Designing a minibinder against an ECF sigma factor

The target is an RNA polymerase sigma-70 factor of the ECF subfamily, from Bacteroidota.

Target sequence: MEDKLEDAFIRQINQNIGIAHKVCNLYFNDSQDREDLIQEMLYQLWRGYPGFQGNAKFSTWMYKVCLNTALTNLRRSKRTKSESISDAHNQIPDESTGEQERDISMLHKLLDKLSPLNKSIVLLYLEDLQYDEISGITGLSRANISVRLVRIKNELRKFKQHNL

Starting binder: NDDEADWLLQYFKLLLFILPDDDDDDDGDDAREEIRDLFRPIFKRLKERGNEELLEELVAIYDEFMRRRRRR

The two are predicted to dock like this:
Amino acid sequence: MEDKLEDAFIRQINQNIGIAHKVCNLYFNDSQDREDLIQEMLYQLWRGYPGFQGNAKFSTWMYKVCLNTALTNLRRSKRTKSESISDAHNQIPDESTGEQERDISMLHKLLDKLSPLNKSIVLLYLEDLQYDEISGITGLSRANISVRLVRIKNELRKFKQHNL
Amino acid sequence: NDDEADWLLQYFKLLLFILPDDDDDDDGDDAREEIRDLFRPIFKRLKERGNEELLEELVAIYDEFMRRRRRR
């Protein structure tokens, strides 16, 4: 009986693992930090899976668990002194050559303009979740989400124009 | 599974999000050229890595965006 639950969980994870990667890429630049976060996400998903009743899509539930896990991790890192080495790296110019490193650095600079909550909203919107789904994940009203998306778009557009 | 390839696709989606969606023809020409300039290096990178699934997703997003611009 428990083997059937584990098998169903593994199948859902394999079909949806891209969600965990998308969330990790949104919040963390370092590959070691992303790997650590993915393991924590899988643990939280496993713990919560017996309580998942199927009232929503697995993918929608997985976004909620992964985003909550990431946000909790970010709060802990800031309290324990995240070393700020990553912040120093972000302020130090990327000495990498080629257009590939410039594109990656630009993505990080754009993301740095957003609060962690606003990053969640942008991700969910770009992945074509409906406003009702985004509302259920974030706890924000549909109107609040709409206003935030407009504000975010304008802010990022201004930033790109002034710094690129 | 290539984390860098996922990053590049997220980057492309974000840049499309912030571009103006003005219906003006003048803005449409500038946006179209900017989209093409953004698409090419990302497409090249994904193709070099052989990540066919992410490449197909990139092309689908690009084609949808360009089709949307033609409706005018």

All structures here are computer models, and every effect on binding is predicted from them rather than measured.

Q: In the binder's first helix, Y11 rests against the target's D103, M106 and L107. What does Y11W do?

A: The modelled interaction gets weaker, and the binder has no reliable placement. The double ring may be too bulky for this site. The starting design remains the incumbent, the best so far.

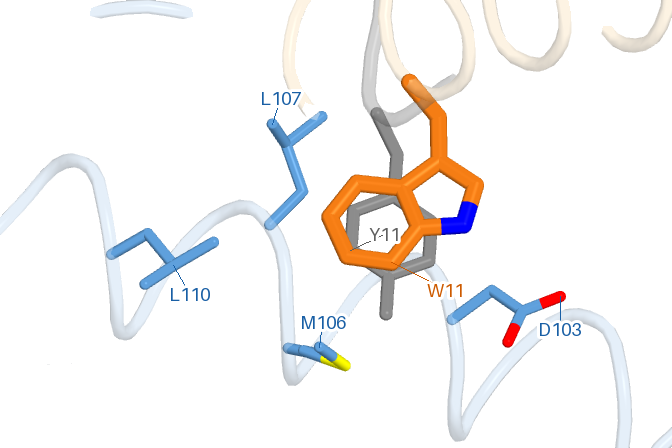
Y11W beside target D103, M106, L107 and L110, with the old side chain gray, the new one orange and target residues blue. In every panel, a dashed line is a polar contact in that particular model; the text follows the consensus of the predictions, so the two can differ.

Q: R45, in the binder's second helix, lies against target Q100. How does R45F fare?

A: It ranks worse and is dropped. The pose is uncertain, so the contacts cannot say why a ring serves this design less well than a flexible, charged chain.

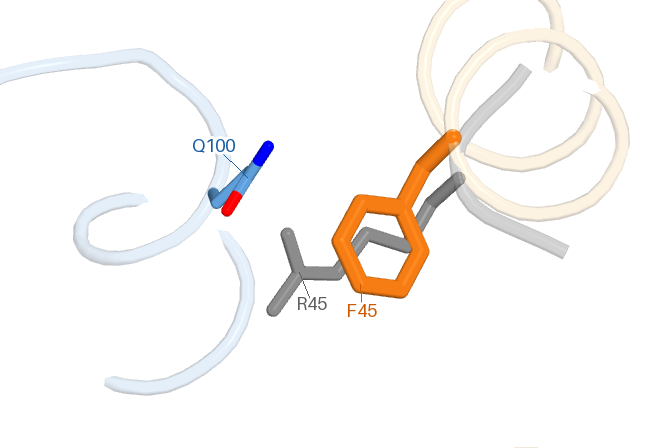
R45F near target Q100, with the variant laid onto the earlier pose.

Q: The binder's loop residue D21 forms a salt bridge with target K153. What follows from D21S?

A: The ranking hardly moves, and the incumbent stays. Serine holds no lasting contact with the target, so the bridge seems to contribute little, as is common for charge pairs exposed to water.

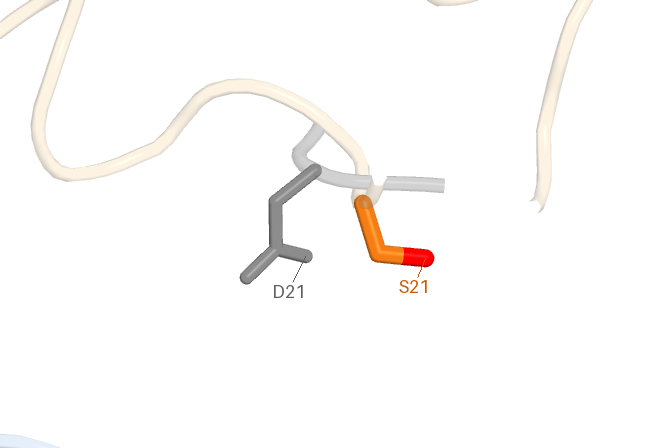
D21S, with the old binder laid onto the new pose and no target residue close enough to draw.

Q: Early in the first helix, binder E4 only brushes target Q100 and I104. What about reversing its charge with E4R?

A: The predicted interaction weakens, leaving no dependable pose, and the mutation is discarded. Such light contacts do not explain the loss, though a positive charge is generally unfavorable near the start of a helix.

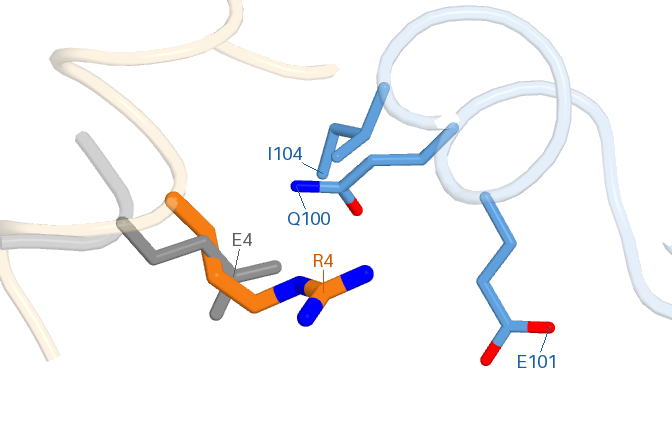
E4R with target Q100, E101 and I104.

Q: In the first helix, binder K13 pairs with target E127 while sitting near the like-charged K22. Binder L14 touches target L110, and binder L15 touches target K160. What comes of K13W+L14V+L15I?

A: This round ranks far worse and yields no trustworthy pose. It removes a salt bridge and adds two beta-branched residues, which suit helices less well than leucine. Either could matter, but the effects cannot be separated. None of these mutations is kept.

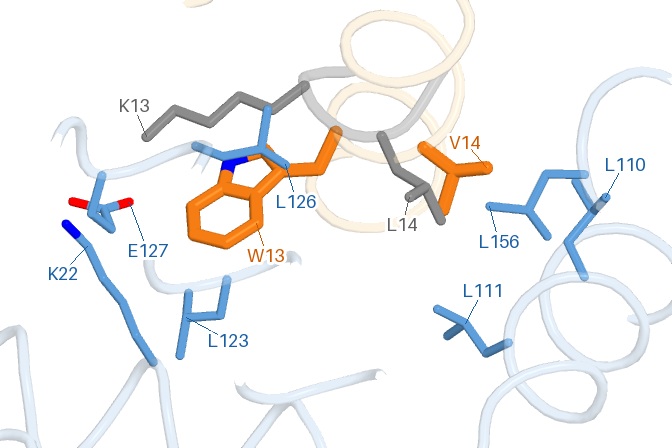
L14V and K13W among target K22, L110, L111, L123, L126, E127 and L156.

Q: Back at binder Y11, against target D103, M106 and L107, what does Y11V do?

A: It ranks worse, with no settled pose, so tyrosine stays. Valine is probably too short to cover this surface. Taken with tryptophan, it suggests a site sized for a single ring.

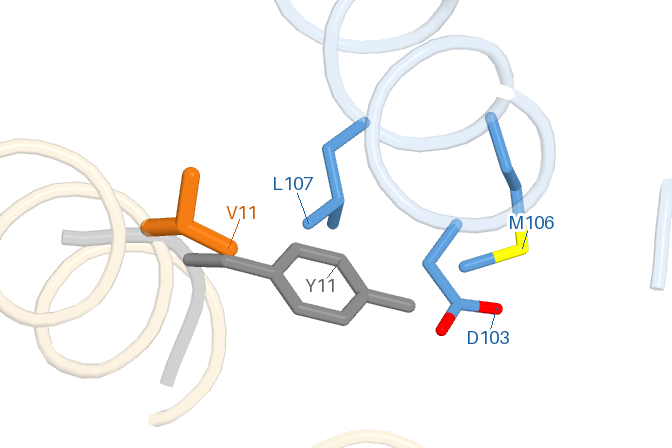
Y11V with target D103, M106 and L107.

Q: Binder L14 meets target L110. How does L14F compare?

A: The modelled interaction is weaker and the placement doubtful, so leucine remains. Both residues are hydrophobic, which points to shape: a rigid ring may fit poorly among the target's aliphatic side chains.

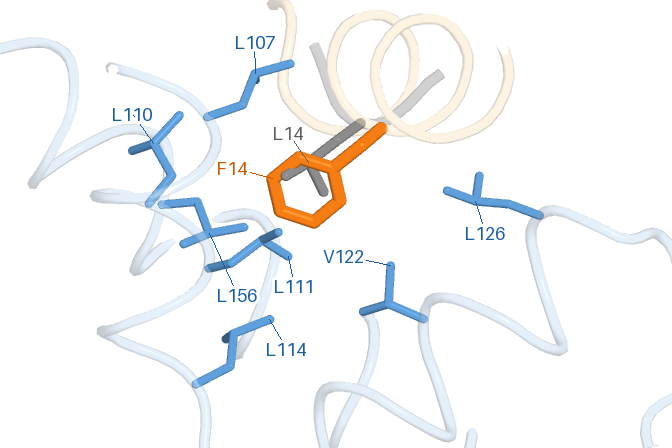
L14F among target L107, L110, L111, L114, V122, L126 and L156.

Q: Binder Y11 covers target D103, M106 and L107. The binder's D22, in the loop, has no regular partner, and its P41, in the second helix, grazes target D103. What happens with Y11F+D22Y+P41R?

A: The modelled interaction gets stronger, and this becomes the incumbent. F11 keeps tyrosine's partners, Y22 makes no lasting contact, and R41 lies along target E99 and forms a salt bridge with D103. Binder L8 also gains target Q100, and binder L14 gains target L126. Arginine suits the acidic patch, and removing proline may steady the helix, but this round cannot apportion the credit.

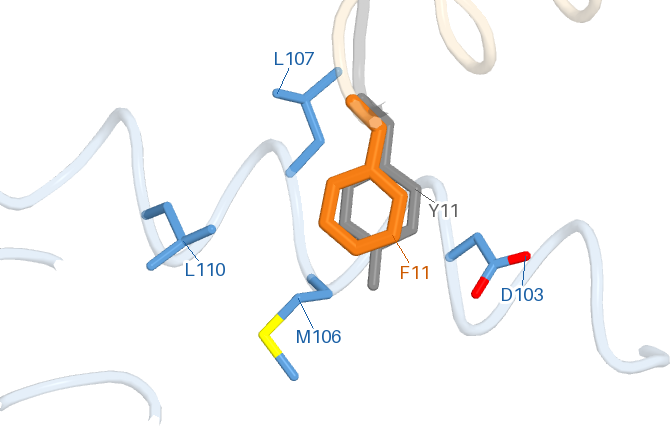
Y11F with target D103, M106, L107 and L110.

Q: Binder L14 now touches target L110 and L126. What is the effect of L14D?

A: The variant ranks far worse, has no credible pose and is rejected. Burying a carboxylate among leucines would strip away its water without offering a partner. With the phenylalanine result, this suggests the site needs both hydrophobicity and the right shape.

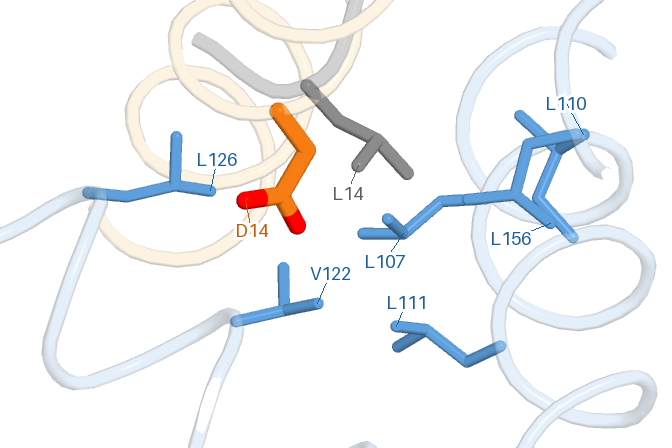
L14D, laid onto the earlier pose, among target L107, L110, L111, V122, L126 and L156.

Q: In the incumbent's first helix, Q10 makes a hydrogen bond to target E127. Where does Q10L land?

A: It ranks better and takes over as the incumbent. The hydrogen bond is gone, but L10 nestles against target L123 and L126. Covering these leucines is apparently worth more than the polar contact.

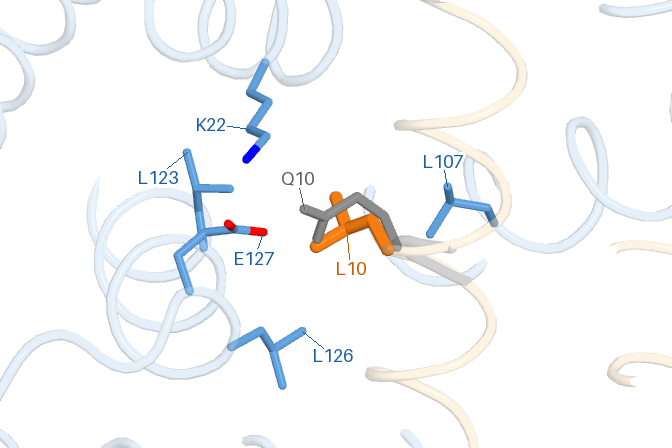
Q10L with target K22, L107, L123, L126 and E127.

Q: Binder R41 lies along target E99 and now forms salt bridges with both E99 and D103. What does R41Q change?

A: The predicted interaction gets weaker, so arginine stays. Glutamine only skims target E99, Q100 and D103, and binder E57 ends up near the like-charged target E127. Since glutamine is also comfortable in a helix, arginine's charge and reach probably matter in their own right.

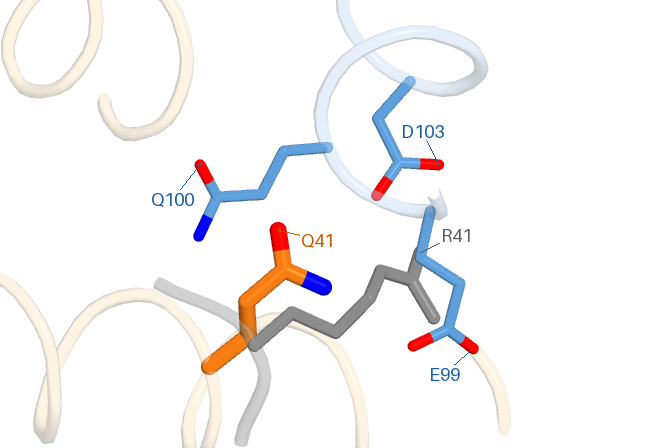
R41Q with target E99, Q100 and D103.

Q: Binder R45 now both touches target Q100 and hydrogen-bonds to it. What does R45F do in this incumbent?

A: Here it ranks better, and it is carried forward. F45 rests on Q100 without the hydrogen bond, while binder W7 loses touch with target L26 and L111. These contacts do not explain why the same mutation ranked worse before. The binder has since acquired Y11F+D22Y+P41R and Q10L, and perhaps R41, one helical turn away, now supplies the positive charge this region favors.

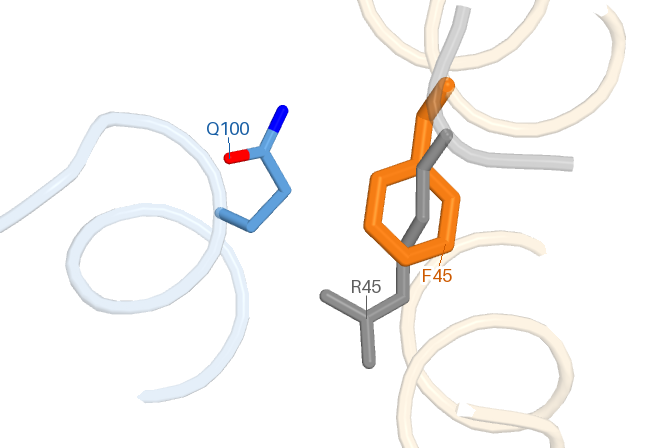
R45F against target Q100.

Q: W7, in the binder's first helix, sits against target N25, I104 and L107. How does W7Q turn out?

A: The modelled interaction strengthens, giving a new incumbent. Q7 retains those partners and adds a hydrogen bond to target H108, although binder I18 no longer leans on target R157. This partly polar site seems to suit a slim side chain with an amide tip.

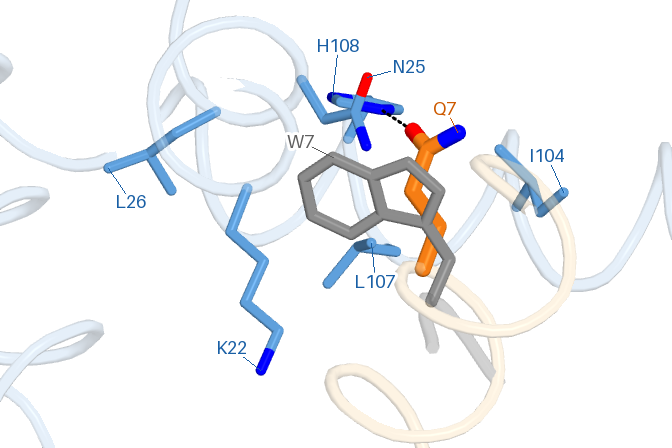
W7Q with target K22, N25, L26, I104, L107 and H108.

Q: Binder L10 is in contact with target L107, L123 and L126. What about its isomer, through L10I?

A: The two rank about the same, and leucine is retained. I10 makes only glancing contact with those leucines and with target K22 and E127, and binder F11 loses target L110. The looser fit carries no clear cost, so hydrophobic character may matter more here than exact shape.

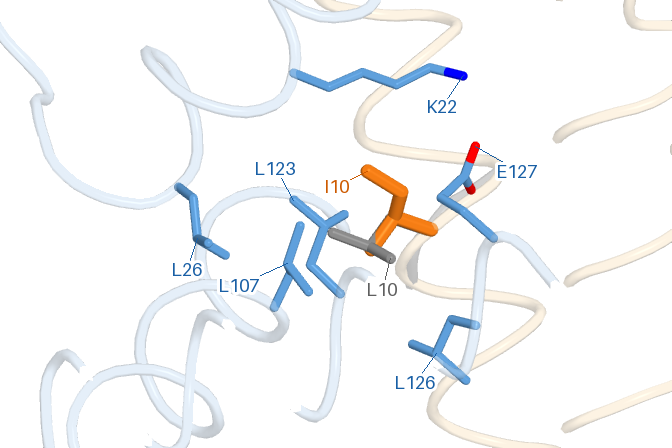
L10I with target K22, L26, L107, L123, L126 and E127.

Q: In the first helix, binder D6 touches target K22 and binder L15 touches target K160. Binder R32, in the second helix, has no regular partner. What results from D6N+L15I+R32I?

A: The ranking is essentially unchanged, and the incumbent stands. N6 brushes target H21, K22 and N25, I15 keeps K160, and I32 stays out of contact. Binder I18 regains target R157, but binder F11 and L38 lose target L110 and D103 respectively, and binder E57 nears target E127. These positions look tolerant, though gains and losses could be cancelling.

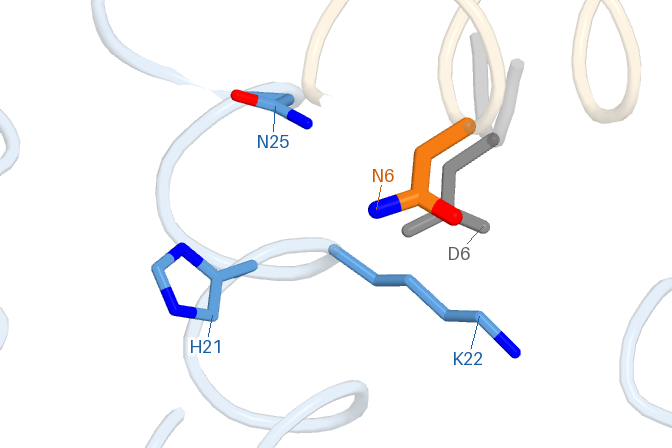
D6N with target H21, K22 and N25.

Q: Along the first helix, binder D6 meets target K22, binder L8 meets target Q100 and I104, and binder L10 meets target L107, L123 and L126. What does D6S+L8T+L10R bring?

A: It ranks worse and is set aside. S6 has no lasting contact, and T8 just reaches target Q100, D103 and I104. R10 still touches the leucines and forms a salt bridge with target E127, but it sits near the target's positive K22. Binder D2 picks up target H21, K22 and N25, while binder D3 and Q7 let go of N25. Thinner packing and charge repulsion are plausible causes, though no single mutation can be blamed.

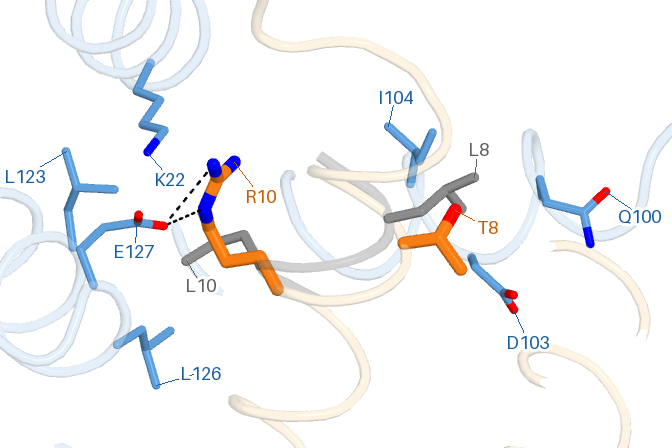
L10R and L8T with target K22, Q100, D103, I104, L123, L126 and E127.

The best design overall carries W7Q+Q10L+Y11F+D22Y+P41R+R45F. It ranks far better than the start, and its interface is predicted with confidence.

Final binder: NDDEADQLLLFFKLLLFILPDYDDDDDGDDAREEIRDLFRRIFKFLKERGNEELLEELVAIYDEFMRRRRRR

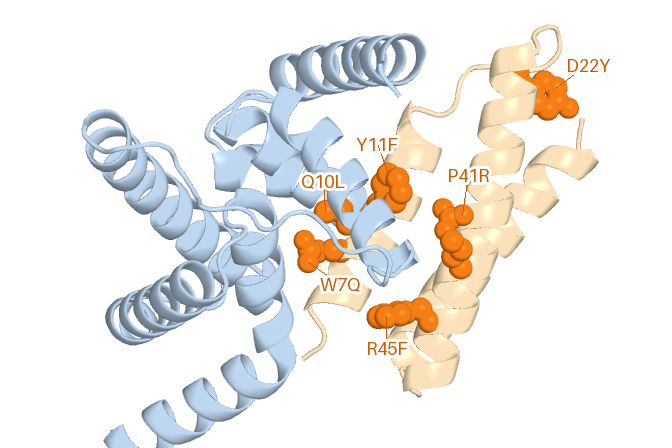
The final complex, with the target pale blue, the binder pale orange and side chains that differ from the start as orange spheres.

What, then, does this target want? The predictions favor a hydrophobic face on the binder's first helix: leucine or isoleucine at 10 against the target leucines around L123 and L126, a single aromatic ring at 11 over target M106 and L107, and leucine at 14 against target L110, L126 and L156. Binder F17 and I18 extend that face toward target Y125, L149 and L156, though neither was mutated.

Around this core, the predictions favor glutamine at binder position 7 to reach target H108, and arginine at 41 for target E99 and D103. Phenylalanine at 45, against target Q100, helps only in the later background. The binder's salt bridge from D21 appears dispensable.

In the binder, the predictions argue against tryptophan or valine at 11, phenylalanine and especially aspartate at 14, arginine at 4, and glutamine in place of R41.